# Mutating a nanobody against a RelE/StbE toxin

The target was a RelE/StbE replicon stabilization toxin from Euryarchaeota, and the sequence used may represent a single domain of it.

Target sequence: MSYEVYMLPKAKKKLDKFPDSHRIKQKLEELENFPNVRNVVRISENIYRMRIGDYRALFKVYEETSVIVVVNVDVRGRIYKGL

Starting nanobody (VHH): QVQLVESGGGPVEAGGSLRLSCAASGRDVSNYDLAWFRQAPGKEREFLSVLYLSSGSTSIADSVKGRFTMSRDPAKITVYLQMNGLKPEDTAVYYCAAVLPRLGRRSPRRLIVDDWGQGTQVTVSS

Predicted starting complex, target first:
């Protein structure tokens, strides 16, 4: 069963403002194949980070329901701001 | 924060029609998708339809396909549920919902609701 990928509204708002938003969205769609996905590292119990060029995405994984929620997207060095 | 206000409910005779409206507002309203649910007495809330704000496309539950349609105002701040051929079993409280946007092209198995409207009562008499 593949994962379904959602975004927090604030993360979507930030993503839509980046000039690379289309490419970032395509990469985030690859999370449907989690855990068989490149450029991902585990940060804590259910929180992971994906590298997308100069961008980083933080996401939470809910194994019981096969759900991923992207909680933030930002440039490298700013991804943890406001956490 | 998003605010959702439903309107357009009321009594209607079997076979009749109603159009429900949901006025959505708030700082992040454009970053949600919008959906309609209903809850009949003694039952769980039932998904009816969702409008994906990014594409403008809609999906509708099989149980009401052909009778209900979802649409939006061109300004994208109000969505509608047009209900035709109403039956007594359509009697319920109808809710507008702000749902988390989804990535990908596959039909979702679920919607994750972040916020609900207050609901509007639809009562269909025989």
């Amino acid at each position: 069963m593949s994962y379904e990928v959602y975004m927090l509204p604030k993360a979507k708002k930030k993503l839509d403002k980046f000039p690379d938003s289309h490419r970032i969205k395509q990469k985030l769609e690859e999370l449907e194949n989690f855990p068989n996905v490149r450029n991902v590292v585990r940060i804590s119990e259910n929180i992971y980070r994906m590298r997308i060029g100069d961008y980083r995405a933080l996401f939470k994984v809910y194994e019981e329901t096969s759900v991923i929620v992207v909680v933030n997207v930002d440039v490298r060095g700013r991804i943890y701001k406001g956490l | 924060q998003v605010q959702l206000v439903e309107s357009g409910g009321g009594p209607v005779e079997a076979g009749g029609s109603l159009r429900l409206s949901c006025a959505a507002s708030g700082r992040d309203v454009s970053n949600y998708d919008l959906a309609w649910f209903r809850q009949a007495p003694g039952k769980e809330r039932e998904f009816l339809s969702v409008l994906y704000l990014s594409s403008g496309s809609t999906s509708i539950a099989d149980s009401v396909k052909g009778r209900f349609t979802m649409s939006r105002d061109p300004a994208k701040i109000t969505v509608y549920l047009q209900m035709n051929g109403l039956k007594p079993e359509d009697t319920a409280v109808y809710y507008c919902a702000a749902v988390l946007p989804r990535l990908g092209r596959r039909s979702p198995r679920r919607l994750i609701v972040d916020d609900w409207g207050q609901g509007t009562q639809v009562t269909v008499s025989s």

Residues are numbered sequentially along each chain, without an antibody numbering scheme. The site centred on the target's N-terminal strand, E4 to M7. Around it lay the helical residues P9, K12, K13, L28 and E32, and a neighbouring stretch near T65. All structures and binding outcomes described here were predicted by computer, and none was measured.

In the starting design, CDR3 ran alongside that strand, with binder P101 and L103 making backbone hydrogen bonds to target M7 and V5. Binder L100, R102 and I112 lay against target Y6, while binder R106 and R109 formed salt bridges with target E32 and E4. In CDR1, D28 paired with target K13 and Y32 rested on target P9. Each candidate was made from the running best, initially this design, and compared with it.

## Candidate 1: R27K/P101K

Predicted affinity fell with R27K/P101K. Binder R27 had sat near the like charge of target K13, which the lysine only grazed. At position 101, lysine still met target K12 but lost the proline's packing and backbone hydrogen bond with M7. Disrupted strand pairing was a plausible cause, although the two mutations were not separated. Neither was kept.

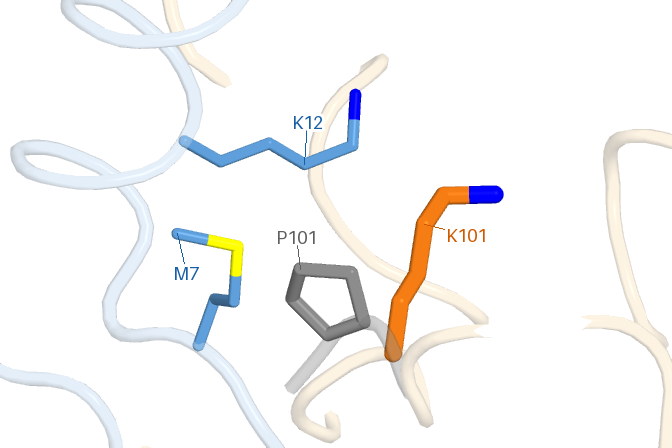
P101K beside target M7 and K12, with the old side chain in gray, the new one in orange and target residues in blue. In every panel, a dashed line is a polar contact in that particular model; the text counts only contacts that most of the models share.

## Candidate 2: R110H

R110H was predicted to be tolerated, without any gain. Histidine preserved the backbone hydrogen bond to target Y6 and added another to E4, but gave up contact with T65. Binder R106 also lost its salt bridge to target E32. These changes may have offset each other, and the starting design remained the running best.

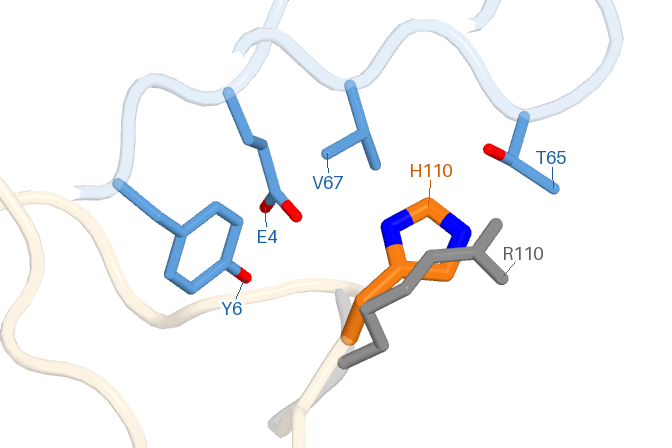
R110H with target E4, Y6, T65 and V67.

## Candidate 3: Y32R

The CDR1 mutation Y32R was predicted to diminish binding and was dropped. Both side chains lay against target P9, so the contacts did not explain the result. Aromatic rings generally stack well on proline, and a flexible, charged arginine may have been a poorer partner.

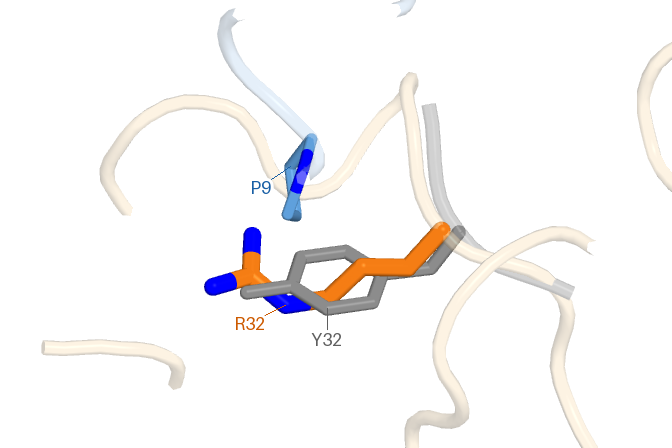
Y32R next to target P9.

## Candidate 4: L103I

With L103I, predicted affinity held steady. Isoleucine retained the backbone bond to target V5 and the hydrophobic contacts with V5, M7 and L28, and also reached E29. Binder R102 gained a salt bridge to target E32, while binder R106 lost its hydrogen bond to target S2. The patch apparently accepted either aliphatic isomer, and leucine stayed.

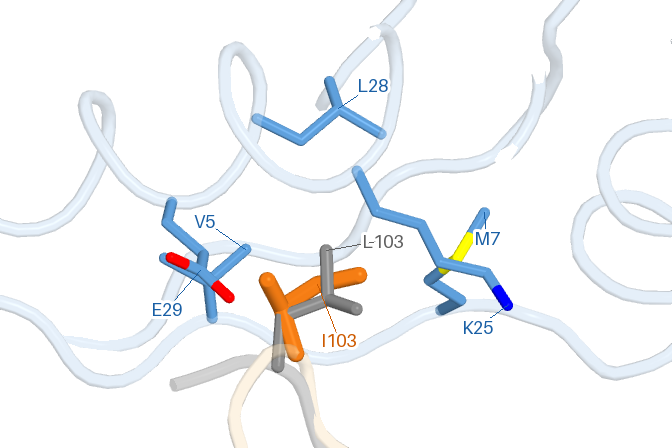
L103I among target V5, M7, K25, L28 and E29.

## Candidate 5: D28S/G104S

D28S/G104S was predicted to be damaging. Serine at 28 removed the salt bridge to target K13. Position 104, in CDR3, remained at the fringe of target E32, but nearby binder R106 lost its pairing with that glutamate. The lost charge pairs could account for the decline, though neither mutation could be blamed alone. Both were discarded.

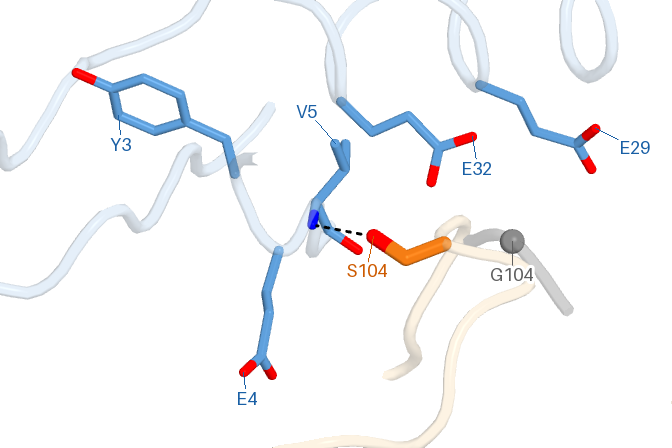
G104S with target Y3, E4, V5, E29 and E32.

## Candidate 6: R110Y

R110Y left predicted binding essentially unchanged and was not adopted. Tyrosine kept the backbone bond to target Y6 and the contact with T65, adding a backbone bond to E4 and packing against V67. Together with R110H, this suggested that the position did not specifically require arginine.

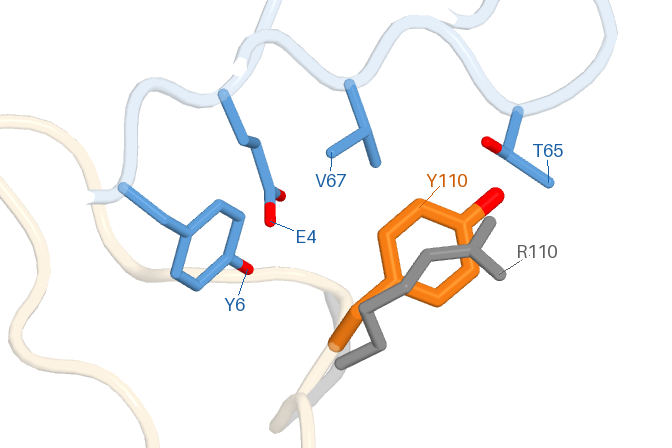
R110Y near target E4, Y6, T65 and V67.

## Candidate 7: N31Q/P108N

The pair N31Q/P108N was predicted to be neutral. In CDR1, the longer glutamine still touched target P9 and K13 and gained a hydrogen bond to K12, while CDR3 position 108 stayed peripheral. Binder R110 acquired a salt bridge to target E4, but binder R106 and R109 lost hydrogen bonds to target S2. Contacts seemed to have been traded without net benefit, and the running best stood.

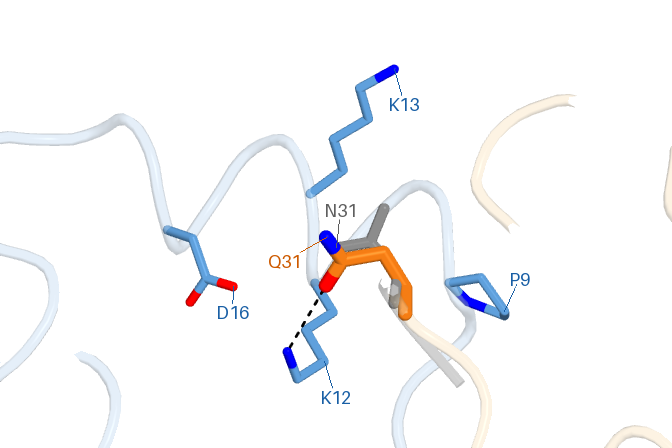
N31Q facing target P9, K12, K13 and D16.

## Candidate 8: Y32D/P108I

Predicted affinity fell sharply with Y32D/P108I, and the pair was set aside. Binder Y32 had covered target P9, whereas P108 had only skimmed target E4 and Y6. The candidate could not be placed reliably on the target, so its contacts were unknown. Loss of the aromatic ring would fit the Y32R result, but P108I may also have contributed.

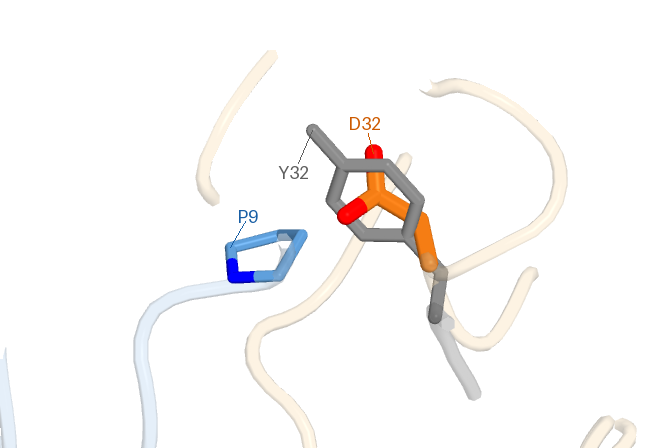
Y32D with target P9.

## Candidate 9: P101A

P101A was predicted to boost binding. Alanine kept the backbone bond to target M7 and the contact with K12, although packing against M7 disappeared. Elsewhere, binder N31 reached target K12, binder R110 paired with target E4, and binder L100 left target P9. A small residue without proline's ring may have let CDR3 settle while preserving the pairing that was lost in the lysine candidate. This became the running best.

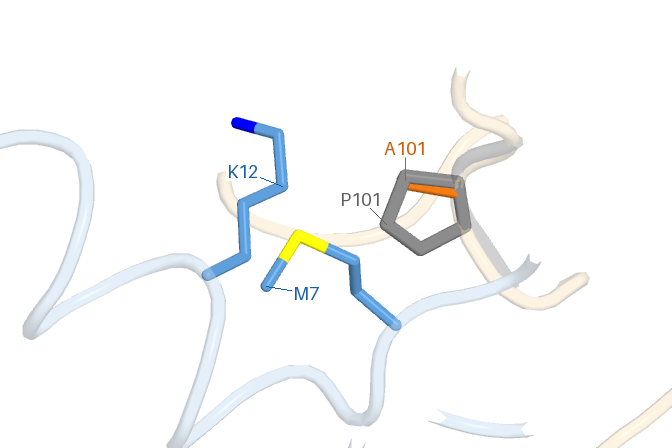
P101A beside target M7 and K12.

## Candidate 10: S107P

S107P made no appreciable difference to predicted affinity. Serine and proline alike only brushed target E4 from this CDR3 position. Binder R102 gained a salt bridge to target E32 and binder P108 met target Y6, without evident benefit. The running best still carried P101A alone.

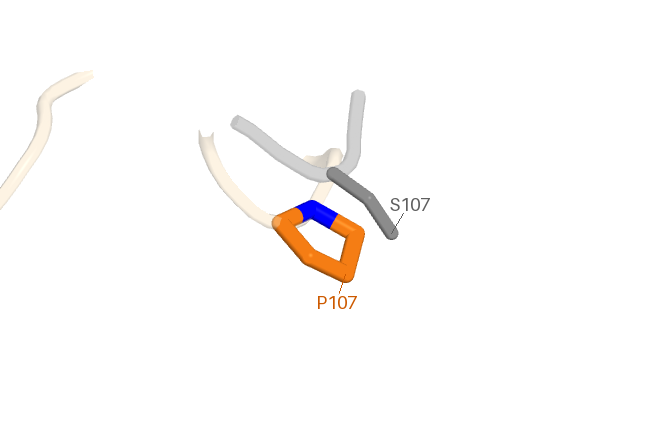
S107P, with no target residue near enough to be drawn.

## Candidate 11: R27L

R27L lowered predicted affinity, so arginine was retained. In the running best, this CDR1 residue lay near target K10, another positive charge, and leucine made only glancing contact with target K13. Removing a like-charge neighbour would ordinarily be expected to help, so the contacts left this outcome unexplained.

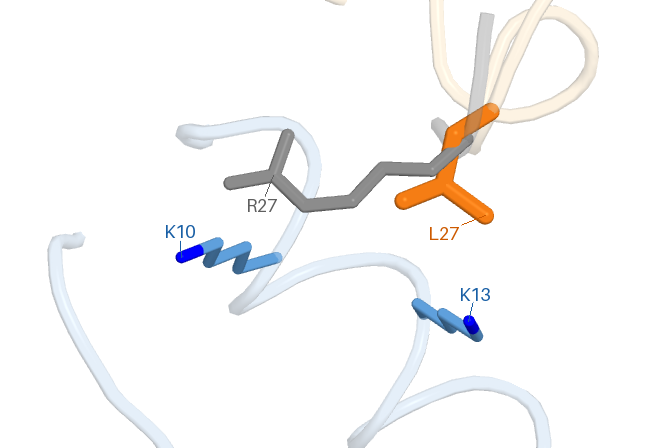
R27L near target K10 and K13.

## Candidate 12: R106T

R106T was predicted to be tolerated. The short threonine lost both the hydrogen bond to target S2 and the salt bridge to E32, and binder R110 lost contacts with target E4, T65 and V67. These interactions therefore appeared dispensable here, perhaps because exposed charge pairs compete with water. With nothing gained, the mutation was not carried forward.

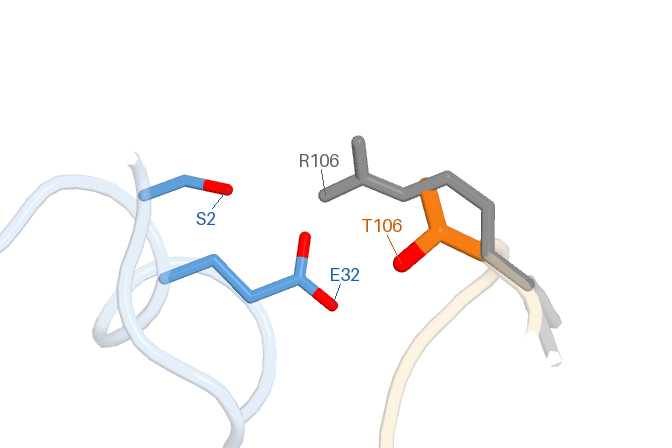
R106T with target S2 and E32.

## Candidate 13: R102G/L103W

R102G/L103W was predicted to be severely damaging. Binder R102 had engaged target E4 and Y6, and L103 had occupied the target's V5, M7 and L28 patch. No dependable bound arrangement emerged for the candidate. Glycine may have loosened the loop, tryptophan may have been too large, or both. Neither was kept.

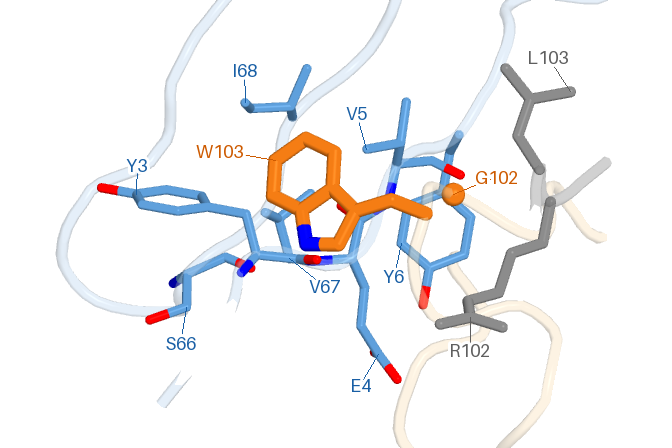
R102G/L103W overlaid on the earlier design's pose, with target Y3 to Y6 and S66 to I68.

## Candidate 14: L103F/R106A

A large fall in predicted affinity followed L103F/R106A, which was discarded. Phenylalanine kept the leucine's contacts and extended to target K25 and E29, while alanine lost the links to target S2 and E32. Since R106T had shed those links harmlessly, suspicion fell on the bulky ring, though this pair did not isolate it.

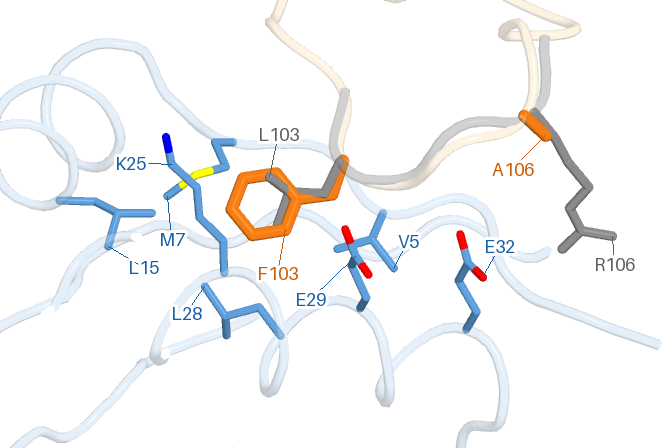
L103F/R106A with target residues including V5, M7, K25, L28, E29 and E32.

## Candidate 15: S107Q/R110E

S107Q/R110E was predicted to diminish binding. Glutamine made no lasting contact. Glutamate kept the backbone bond to target Y6 but lost the arginine's salt bridge with E4 and its contacts with T65 and V67. Because histidine and tyrosine had been tolerated earlier, repulsion from target E4 was a reasonable inference, although a role for S107Q was not excluded. The running best did not change.

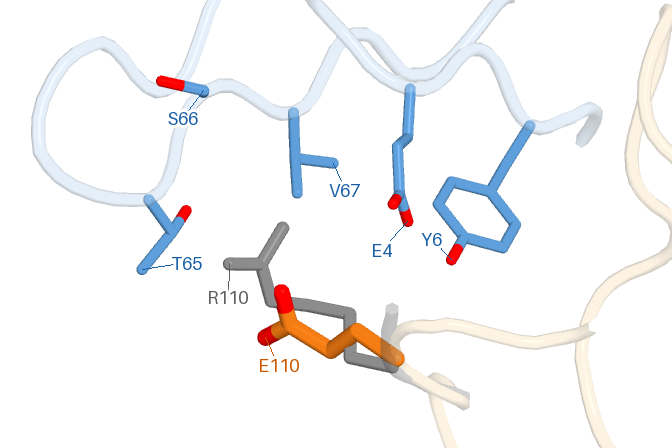
R110E beside target E4, Y6, T65, S66 and V67.

## Candidate 16: S54D/S107P

Predicted affinity rose with S54D/S107P. In CDR2, S54 had lacked a stable partner, whereas aspartate formed salt bridges with target K12 and K25, despite the nearby negative charge of target D16. Binder P107 stayed marginal, L103 gained contact with target K25, and binder R110 lost its bonds to target E4 and T65. S107P alone had been neutral in the same background, so the new charge pairing probably supplied the gain. Both mutations joined P101A in the running best.

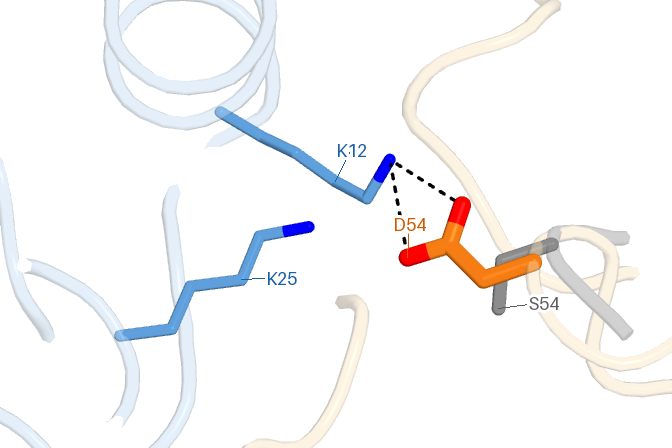
S54D with target K12 and K25.

## Candidate 17: L103Y

L103Y was predicted to be damaging, and leucine stayed. Tyrosine held the backbone bond to target V5 and still touched M7 and K25, but no longer packed against V5 or L28. Every candidate with an aromatic residue here had fared worse, suggesting that the patch suited a medium-sized aliphatic side chain.

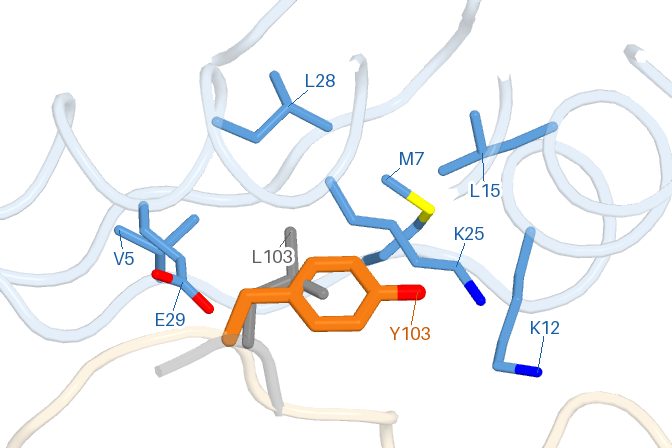
L103Y among target residues including V5, M7, K25 and L28.

## Candidate 18: N31G

N31G was predicted to be advantageous and was carried forward. Asparagine had rested against target P9, K12 and K13, which glycine scarcely reached. Its neighbours gained instead: the backbone of binder R27 bonded to target K13, and binder D28 packed against target K10. In CDR3, R110 regained its salt bridge to target E4, while binder R102 and L103 lost packing with target E4 and K25, respectively. Removing the side chain may have let CDR1 fit the helix more closely.

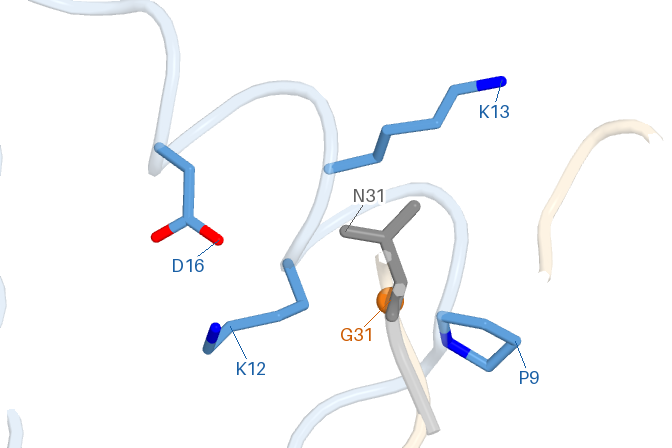
N31G facing target P9, K12, K13 and D16.

## The overall best design

The best design carried N31G/S54D/P101A/S107P. Its predicted binding was far better than that of the starting nanobody, and its interface was modelled with confidence.

Final sequence: QVQLVESGGGPVEAGGSLRLSCAASGRDVSGYDLAWFRQAPGKEREFLSVLYLDSGSTSIADSVKGRFTMSRDPAKITVYLQMNGLKPEDTAVYYCAAVLARLGRRPPRRLIVDDWGQGTQVTVSS

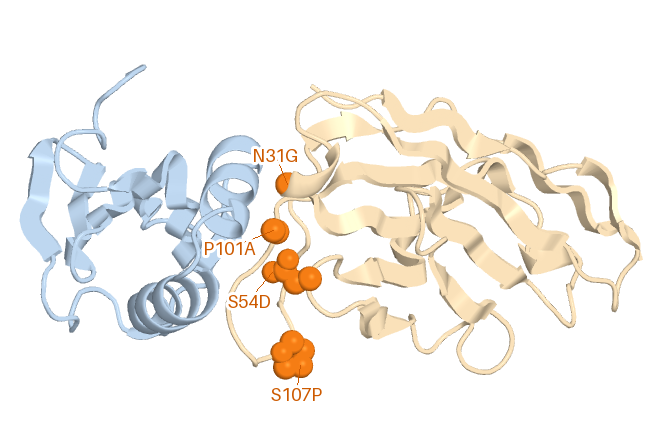
The whole final complex, with the target in pale blue, the binder in pale orange and side chains that differ from the start as orange spheres.

## What this target wants from a binder

The predictions favored a CDR3 that paired with the target's N-terminal strand through the backbones of binder positions 101 and 103. Alanine served best at 101, and leucine or isoleucine at 103 suited the hydrophobic patch of target V5, M7 and L28. Binder L100, R102 and I112 surrounded target Y6, though none was tested alone. Binder positions 106, 107 and 110 were more permissive.

Around this core, the predictions favored acidic residues facing the target's lysines, with binder D54 meeting target K12 and K25 and binder D28 meeting target K13. CDR1 did best with arginine at 27, glycine at 31 and tyrosine at 32.

The predictions argued against aromatic bulk at binder position 103, a charge at 32 and leucine at 27. On the less certain evidence of paired mutations, they also disfavored lysine at 101, glycine at 102, glutamate at 110 and loss of the acid at 28.